# A nanobody against a Streptomyces DUF2399 domain-containing protein

Target, a DUF2399 domain-containing protein from Streptomyces: MDALASAGCVFAYHGDFDWPGIALANRVMQRYAAEPWRMSAVDYEYLATRAQLNGTPSIALIGPSSEAAWDKELAPTMDALGIALHEEAALDLLLEDLG

Starting nanobody, numbered sequentially along its chain: QVQLVESGGGLVQPGGSLRLSCAASGSISSIDGVGWYRQAPGKQRELVAHIDSGGSTDYADSVKGRFTISRDNAKNTVYLQMNSLKPEDTAVYYCNENGLKRIGGGYLIYGEISSWGQGTQVTVSS

A model of the two together, with the target as the first chain:
Amino acid sequence: MDALASAGCVFAYHGDFDWPGIALANRVMQRYAAEPWRMSAVDYEYLATRAQLNGTPSIALIGPSSEAAWDKELAPTMDALGIALHEEAALDLLLEDLG
Amino acid sequence: QVQLVESGGGLVQPGGSLRLSCAASGSISSIDGVGWYRQAPGKQRELVAHIDSGGSTDYADSVKGRFTISRDNAKNTVYLQMNSLKPEDTAVYYCNENGLKRIGGGYLIYGEISSWGQGTQVTVSS
């Protein structure tokens, strides 16, 4: 049993922007009552655009889609751009939030 | 609350190395994670390295490949090995517990950071 969830702590989660990642994020956010942490459609769009401007090779978004329980616009935005992002794509921003 | 005390800072030439220590007053095995942060004059404090209770590590891009965080549970100490130091690494370095955890390939954060210690000054200058 996860003692952190039982203590009533406030949690935030950031995961991969790919379909397995969205499905897992739904489960993690439900299990911990966690808030999305830079995981909105707007966040995804910014990160995807930044990766392209930096010349980072694109990772194709493949497989069956999954709806994001926290943002109804995220799945359609990911479908439209067709780009997957690993969780590390936002790491600089996540660390900045913790500073 | 476990108390953490930083040490090991100093003056070093560019390209040099230092090892910072973060000594805990209690068992570090009872806390989820420890982060090393730094704050240069006029800048916001930033997390540069993190290690969780399972040994998983994460680094800011600016230090990746040059800094290594590690923990020694027997000594209740977390270390930051800093190699290939640059003038931009000059800052006061702090350690503090944080609830950052890798889950399912993602990052989970919980709680709030406790009070900050005095830190340890690192100065990289020729």

All structures and binding outcomes here are computed, and none has been measured.

## 1. G106L

The G106L variant's predicted grip on the target is looser than before. The binder's G106, in CDR3, only grazes target Y13, H14, G15 and E87, and with leucine no reliable pose emerges. The spot may lack room for a side chain, or the loop may need glycine's flexibility.

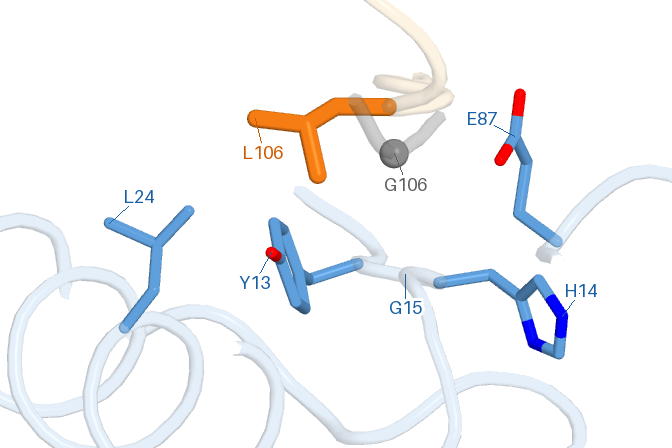
G106L near target Y13, H14, G15 and E87, with the old side chain gray, the new one orange and target residues blue. Here and below, any dashes link polar atoms that lie close in one sampled model; the text follows the consensus of the predictions, so the two can differ.

## 2. G105K/G106Y

Against the working design, still the starting sequence, G105K/G106Y computes as negative for binding. These CDR3 glycines sit lightly against the target, G105 beside its D16 and E87. Lysine might seem suited to those acids, but the variant cannot be placed confidently, and the tyrosine could mask any benefit.

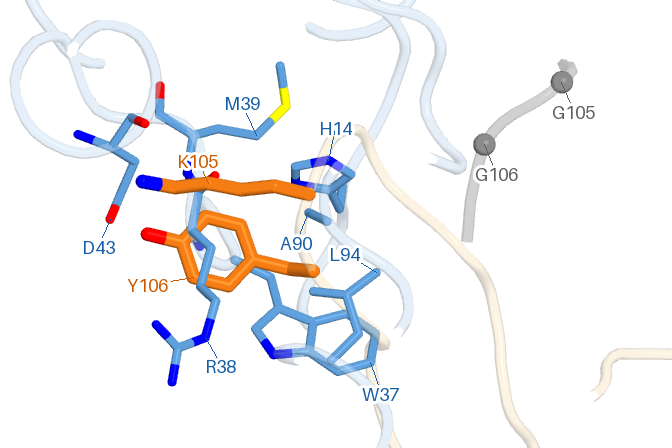
G105K/G106Y laid onto the earlier design's pose, with target H14, W37 and L94 among the residues drawn.

## 3. G106E/I109L

The binder is changed by G106E/I109L, and the predicted result is impaired binding. Binder I109, also in CDR3, pairs its backbone with target A12 and packs against that residue, W37 and L98. The variant's pose is uncertain. Leucine keeps the hydrophobic character, so the likelier problem is replacing glycine with an acid near target E87.

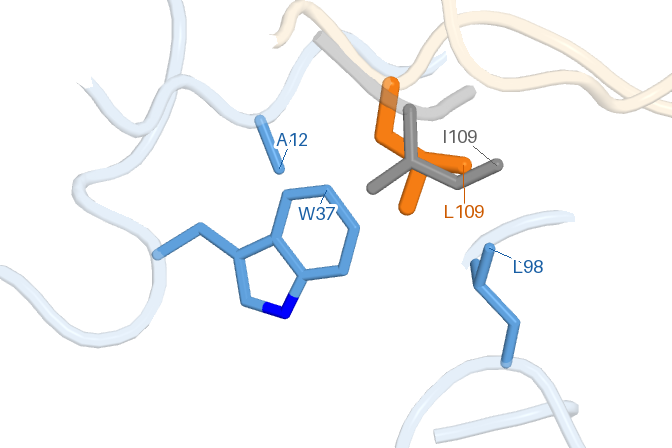
I109L beside target A12, W37 and L98.

## 4. Y107D/L108R

Introducing Y107D/L108R is expected to lower binding. In CDR3, Y107 forms a backbone hydrogen bond with target H14 and rests on target E87, L91 and L94, while L108 lies against target F11, Y13 and Y32. No dependable complex is modelled, plausibly because charges suit these largely hydrophobic surfaces poorly.

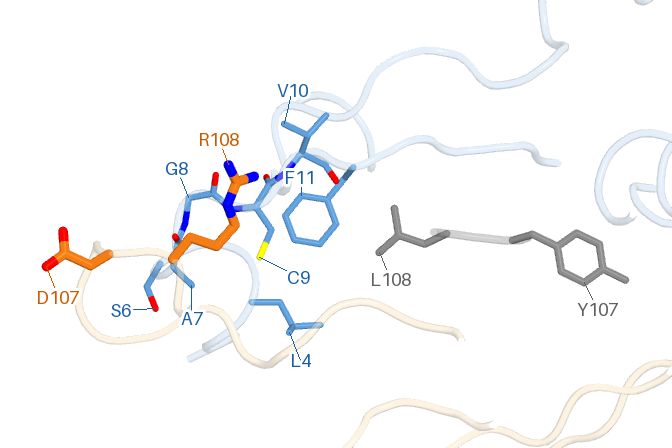
Y107D/L108R laid onto the earlier design's pose, with target L4, C9, V10 and F11 among the residues drawn.

## 5. D32V/R102K/Y107H

Relative to the working design, D32V/R102K/Y107H is likely detrimental to binding. Binder D32, in CDR1, just brushes target L4, while R102, in CDR3, forms a salt bridge with target E87. Lysine keeps the charge with less reach, and histidine offers less packing surface than tyrosine. With no settled pose, the cause cannot be assigned to one swap.

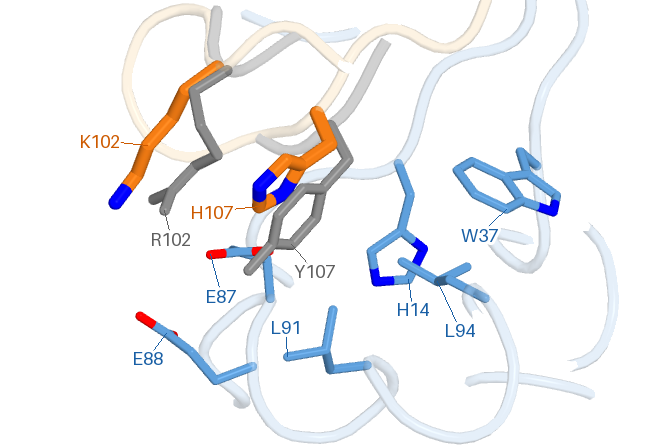
Y107H and R102K near target H14, E87, L91 and L94.

## 6. G33S/D58Y

If the binder undergoes G33S/D58Y, its complex is predicted to form more readily. Position 33, in CDR1, makes no lasting contact with either residue. In CDR2, D58 has none either, but Y58 packs on D92 and L95 of a target helix. An aromatic ring plausibly suits this site better than an acid, though the swaps are not tested apart.

Binder H50 also gains packing on target L95, and framework Y37 hydrogen bonds to the backbone of target L95 and G99. Binder L47 loses target L98, and binder Y110 loses target C9. Both swaps enter the working design.

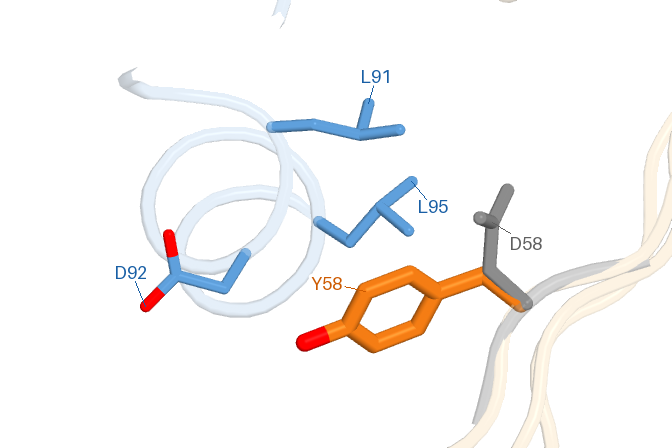
D58Y beside target L91, D92 and L95, with the old binder laid onto the new pose.

## 7. G106E/L108M

The G106E/L108M variant's modelled grip is far looser than the working design's, and its placement is unreliable. Methionine could in principle cover target F11, Y13 and Y32 as leucine does. Suspicion falls more on binder position 106, where every replacement has come with a lost pose.

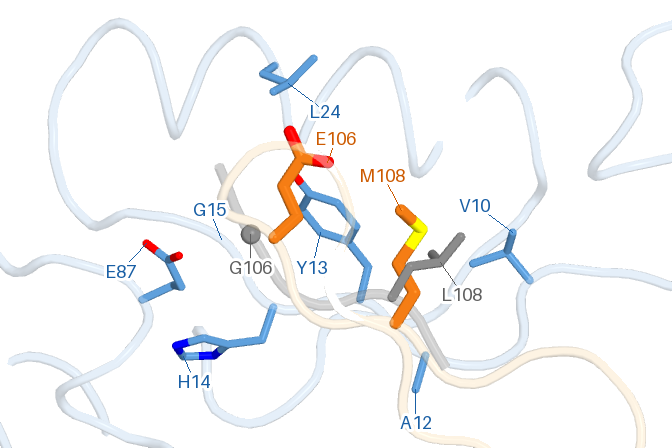
L108M and G106E near target Y13, H14, G15 and E87.

## 8. E112S

Compared with the working design, E112S computes as positive for binding, and it is kept. Neither residue at this CDR3 position holds a steady target contact, although binder I103 gains packing on target V28. Shedding a negative charge may help against an acidic target, but direct contacts do not explain the gain.

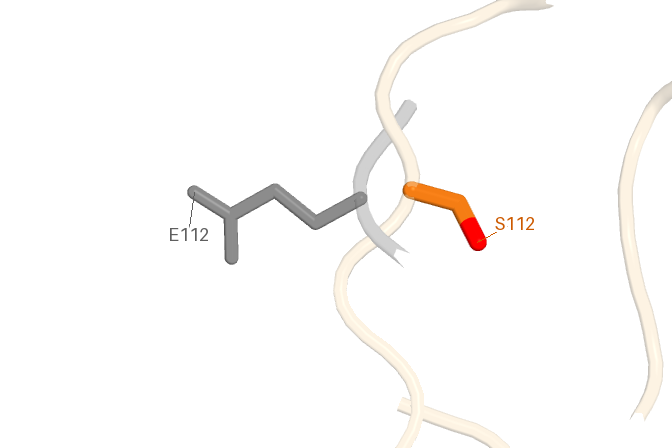
E112S, with no target residue close enough to be drawn.

## 9. L108V/Y110M

With L108V/Y110M, a large impairment of binding is predicted. Valine keeps target Y13 but loses F11 and Y32, and methionine keeps target F11 but loses C9. Binder I103 gives up its hydrogen bond to target Y13 and its packing on V28, and binder I109 stops packing on target A12. A new salt bridge from binder R102 to target E88 does not compensate. The smaller side chains seem to leave the aromatic patch poorly covered.

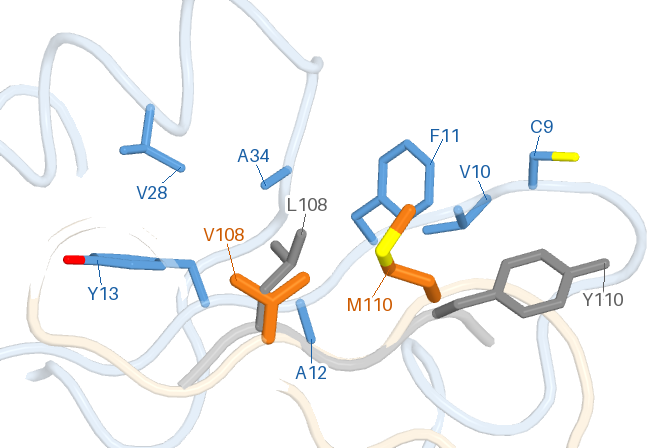
L108V/Y110M beside target C9, F11 and Y13.

## 10. Y107I/I109F

Introducing Y107I/I109F should, by prediction, weaken binding. Both positions retain their backbone bonds to the target strand. F109 still packs on target W37 and L98, trading side-chain contact with A12 for V10, but I107 loses tyrosine's packing on target E87, L91 and L94. Binder Y37 also loses its bond to target G99, and binder Y58 its contact with target L91. Backbone pairing alone appears insufficient.

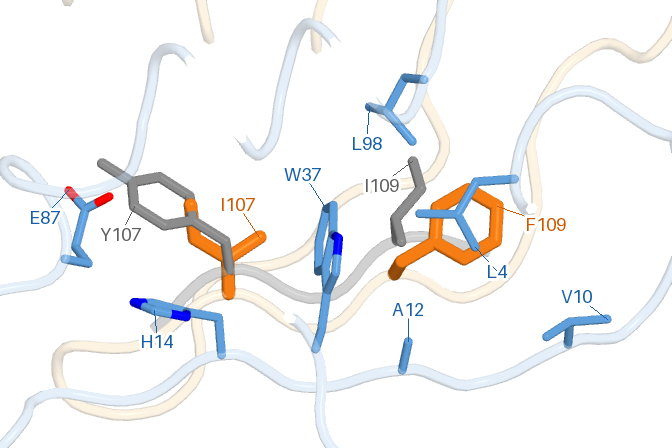
Y107I/I109F near target V10, A12, H14, W37, E87 and L98.

## 11. G104S/I109L/I113P

G104S/I109L/I113P, all in CDR3, is predicted to be beneficial for binding. L109 keeps the backbone bond to target A12 and the packing on W37 and L98, but no longer packs on A12. S104 only skims target L24, and position 113 stays without steady contact, though proline may stiffen the loop.

Binder G105 gains a backbone bond with target D16, while binder I103 loses its bond to target Y13 and binder L108 its packing on target F11. No single swap can be credited, and all three are carried forward. Leucine's acceptance here points to G106E as the trouble in step 3.

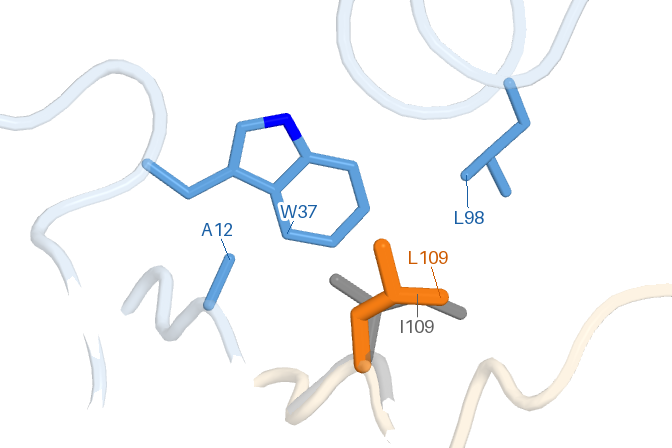
I109L against target A12, W37 and L98.

## 12. H50R/R102Y

If the binder takes on H50R/R102Y, the complex is expected to form far less readily. No trustworthy pose remains. Arginine puts a charge where H50, in CDR2, rests on target L95, and tyrosine cannot reproduce the salt bridge to target E87. Either could be costly.

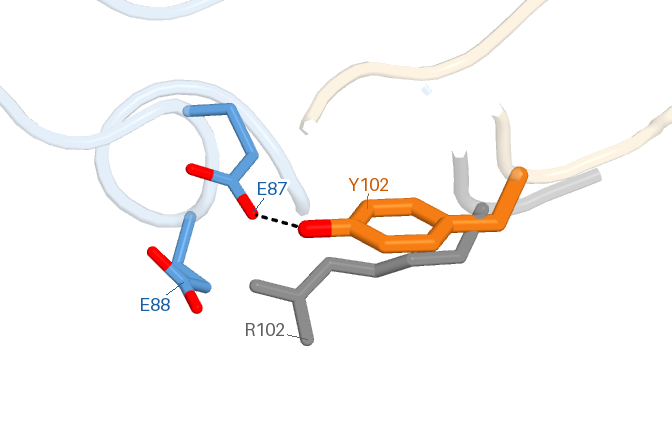
R102Y near target E87 and E88.

## 13. L100P/L109R

The L100P/L109R variant's predicted hold is far looser than the working design's, with no clear binding position. Both original CDR3 leucines pack on target W37, and L109 also meets target L98. Arginine probably fits this hydrophobic site badly, and proline may distort the loop.

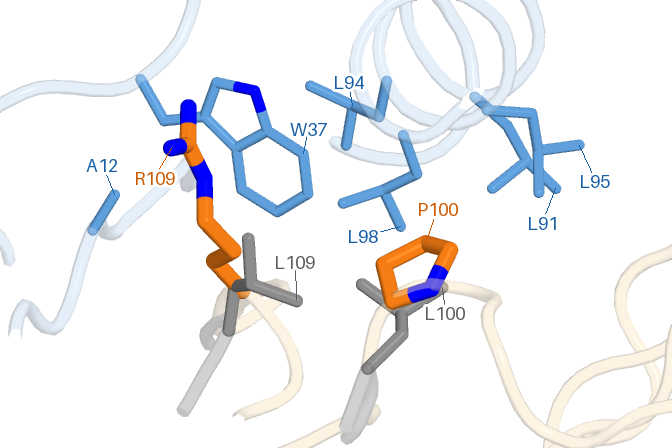
L100P/L109R near target A12, W37 and L98.

## 14. Y107R/L109V

Against the working design, Y107R/L109V computes as strongly negative for binding. Arginine might pair with target E87, but it gives up the ring that lies on target L91 and L94. Valine offers less bulk toward target W37 and L98. The pose is too uncertain to separate these possibilities.

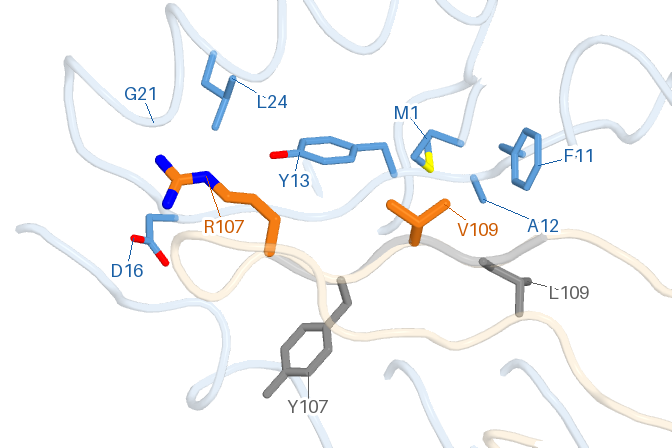
Y107R/L109V with target F11, A12, Y13 and D16 among the residues drawn.

## 15. L108H/L109V

Changing the binder by L108H/L109V brings a large predicted impairment. H108 still packs on target Y13. V109 keeps the backbone bond to target A12 and the packing on W37 and L98, and adds packing on A12. Only the bond from binder G105 to target D16 disappears, so the contacts hardly explain the size of the drop. Histidine's polarity or a looser valine fit may contribute.

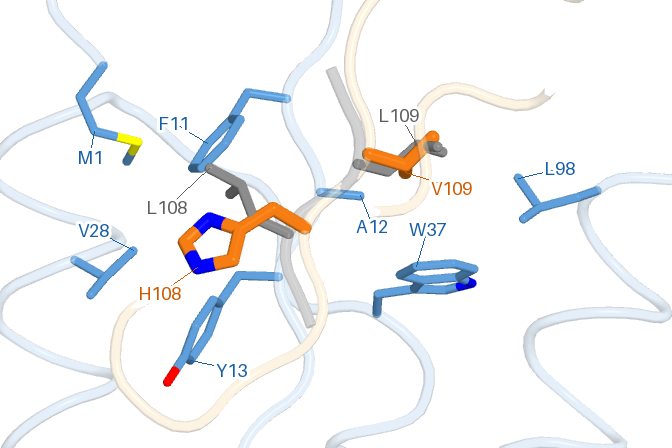
L108H/L109V beside target A12, Y13, W37 and L98.

## 16. H50Y/L109I/G111P

Introducing H50Y/L109I/G111P is predicted to lower binding sharply, and no convincing pose is found. Isoleucine has already served at binder position 109, making the other swaps likelier causes. Tyrosine may crowd target L95. Proline, replacing a CDR3 glycine that grazes target C9 and F11, restricts the backbone and removes its hydrogen bond donor.

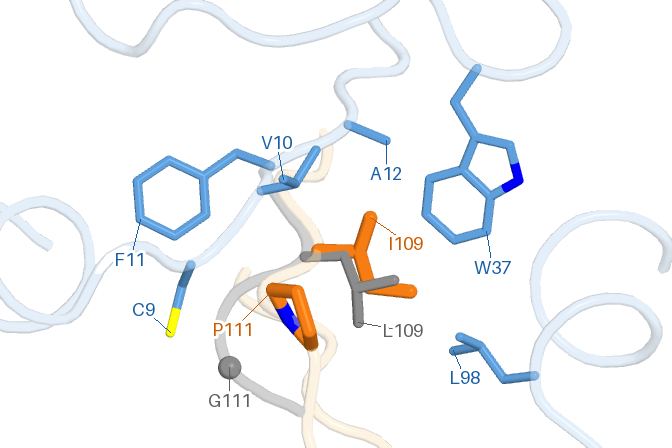
L109I and G111P near target C9, F11, A12 and W37.

## 17. N98M

N98M is likely, by the modelling, to be highly detrimental to binding. The binder's N98, in CDR3, packs on the target's L98. Methionine seems a natural partner for leucine, yet the variant has no well-defined pose. The contact does not explain this, and asparagine's shorter, polar side chain may help shape the loop.

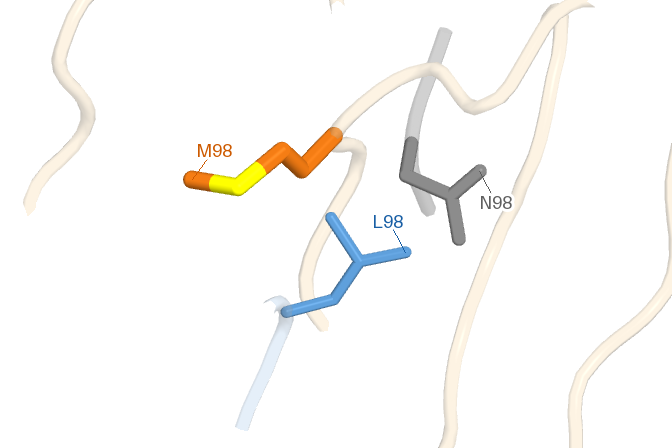
Binder N98M beside target L98.

## 18. G99E/S104G

With G99E/S104G in the binder, the complex is predicted to form more readily. CDR3 position 99 has no steady contact before or after, and the restored G104 brushes target L24 as serine did. Binder N96 gains a hydrogen bond to the backbone of target L98, and binder I103 recovers its bond to target Y13. Binder G105 loses its bond to target D16, and binder Y107 its packing on target L94. The benefit may come from loop shape, with neither swap isolated. Both are kept.

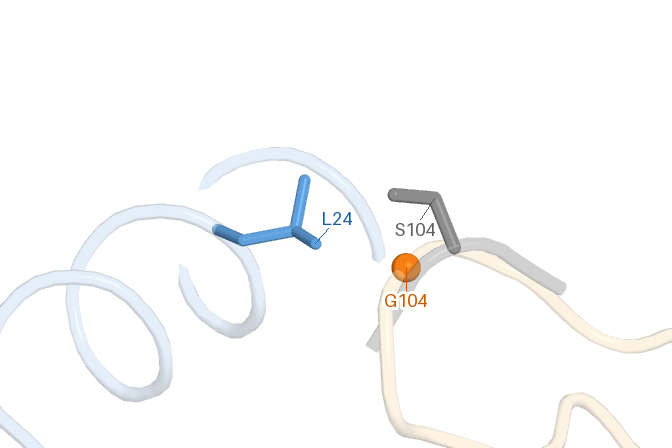
S104G near target L24.

## The final design and what the target favors

The best design is that of step 18. It carries G33S/D58Y/G99E/I109L/E112S/I113P, has a confidently modelled interface and is predicted to bind far better than the start.

Final sequence: QVQLVESGGGLVQPGGSLRLSCAASGSISSIDSVGWYRQAPGKQRELVAHIDSGGSTYYADSVKGRFTISRDNAKNTVYLQMNSLKPEDTAVYYCNENELKRIGGGYLLYGSPSSWGQGTQVTVSS

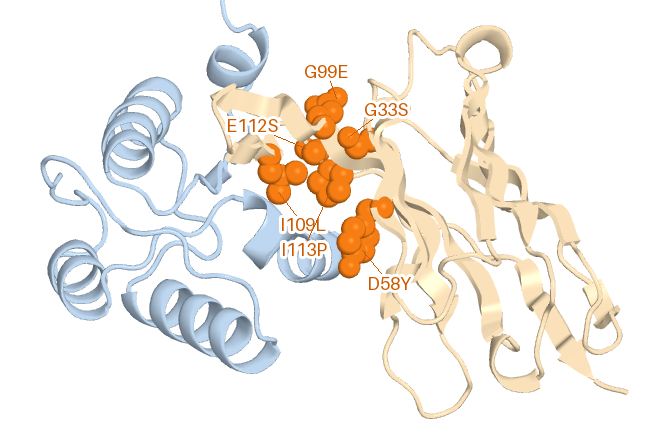
The whole final complex, with the target pale blue, the binder pale orange and side chains that differ from the start as orange spheres.

The predictions favor a CDR3 that pairs with the target's strand, through backbone bonds from binder positions 107 and 109 to target H14 and A12. Around these, they favor tyrosine at 107 against target E87 and L91, leucine at 108 against F11, Y13 and Y32, leucine or isoleucine at 109 against W37 and L98, and tyrosine at 110 against L4 and F11. Binder L100 adds cover for target W37, binder I103 meets target V28, and binder R102 supplies the charge for target E87.

The target's C-terminal helix is the other anchor. Binder L47, H50 and Y58 gather around its L95, binder Y37 and N96 hydrogen bond to its backbone, and binder W116 rests on the terminal G99.

The models argue for keeping binder G106 and N98, the positions where single swaps lower predicted binding. They also disfavor charges at 107 to 109, smaller side chains across 107 to 110, larger ones at 50 and proline at 100 or 111, although that evidence comes from combined swaps. Every accepted step includes a swap at a position with no steady target contact, which suggests leaving the core packing largely intact and exploring its edges.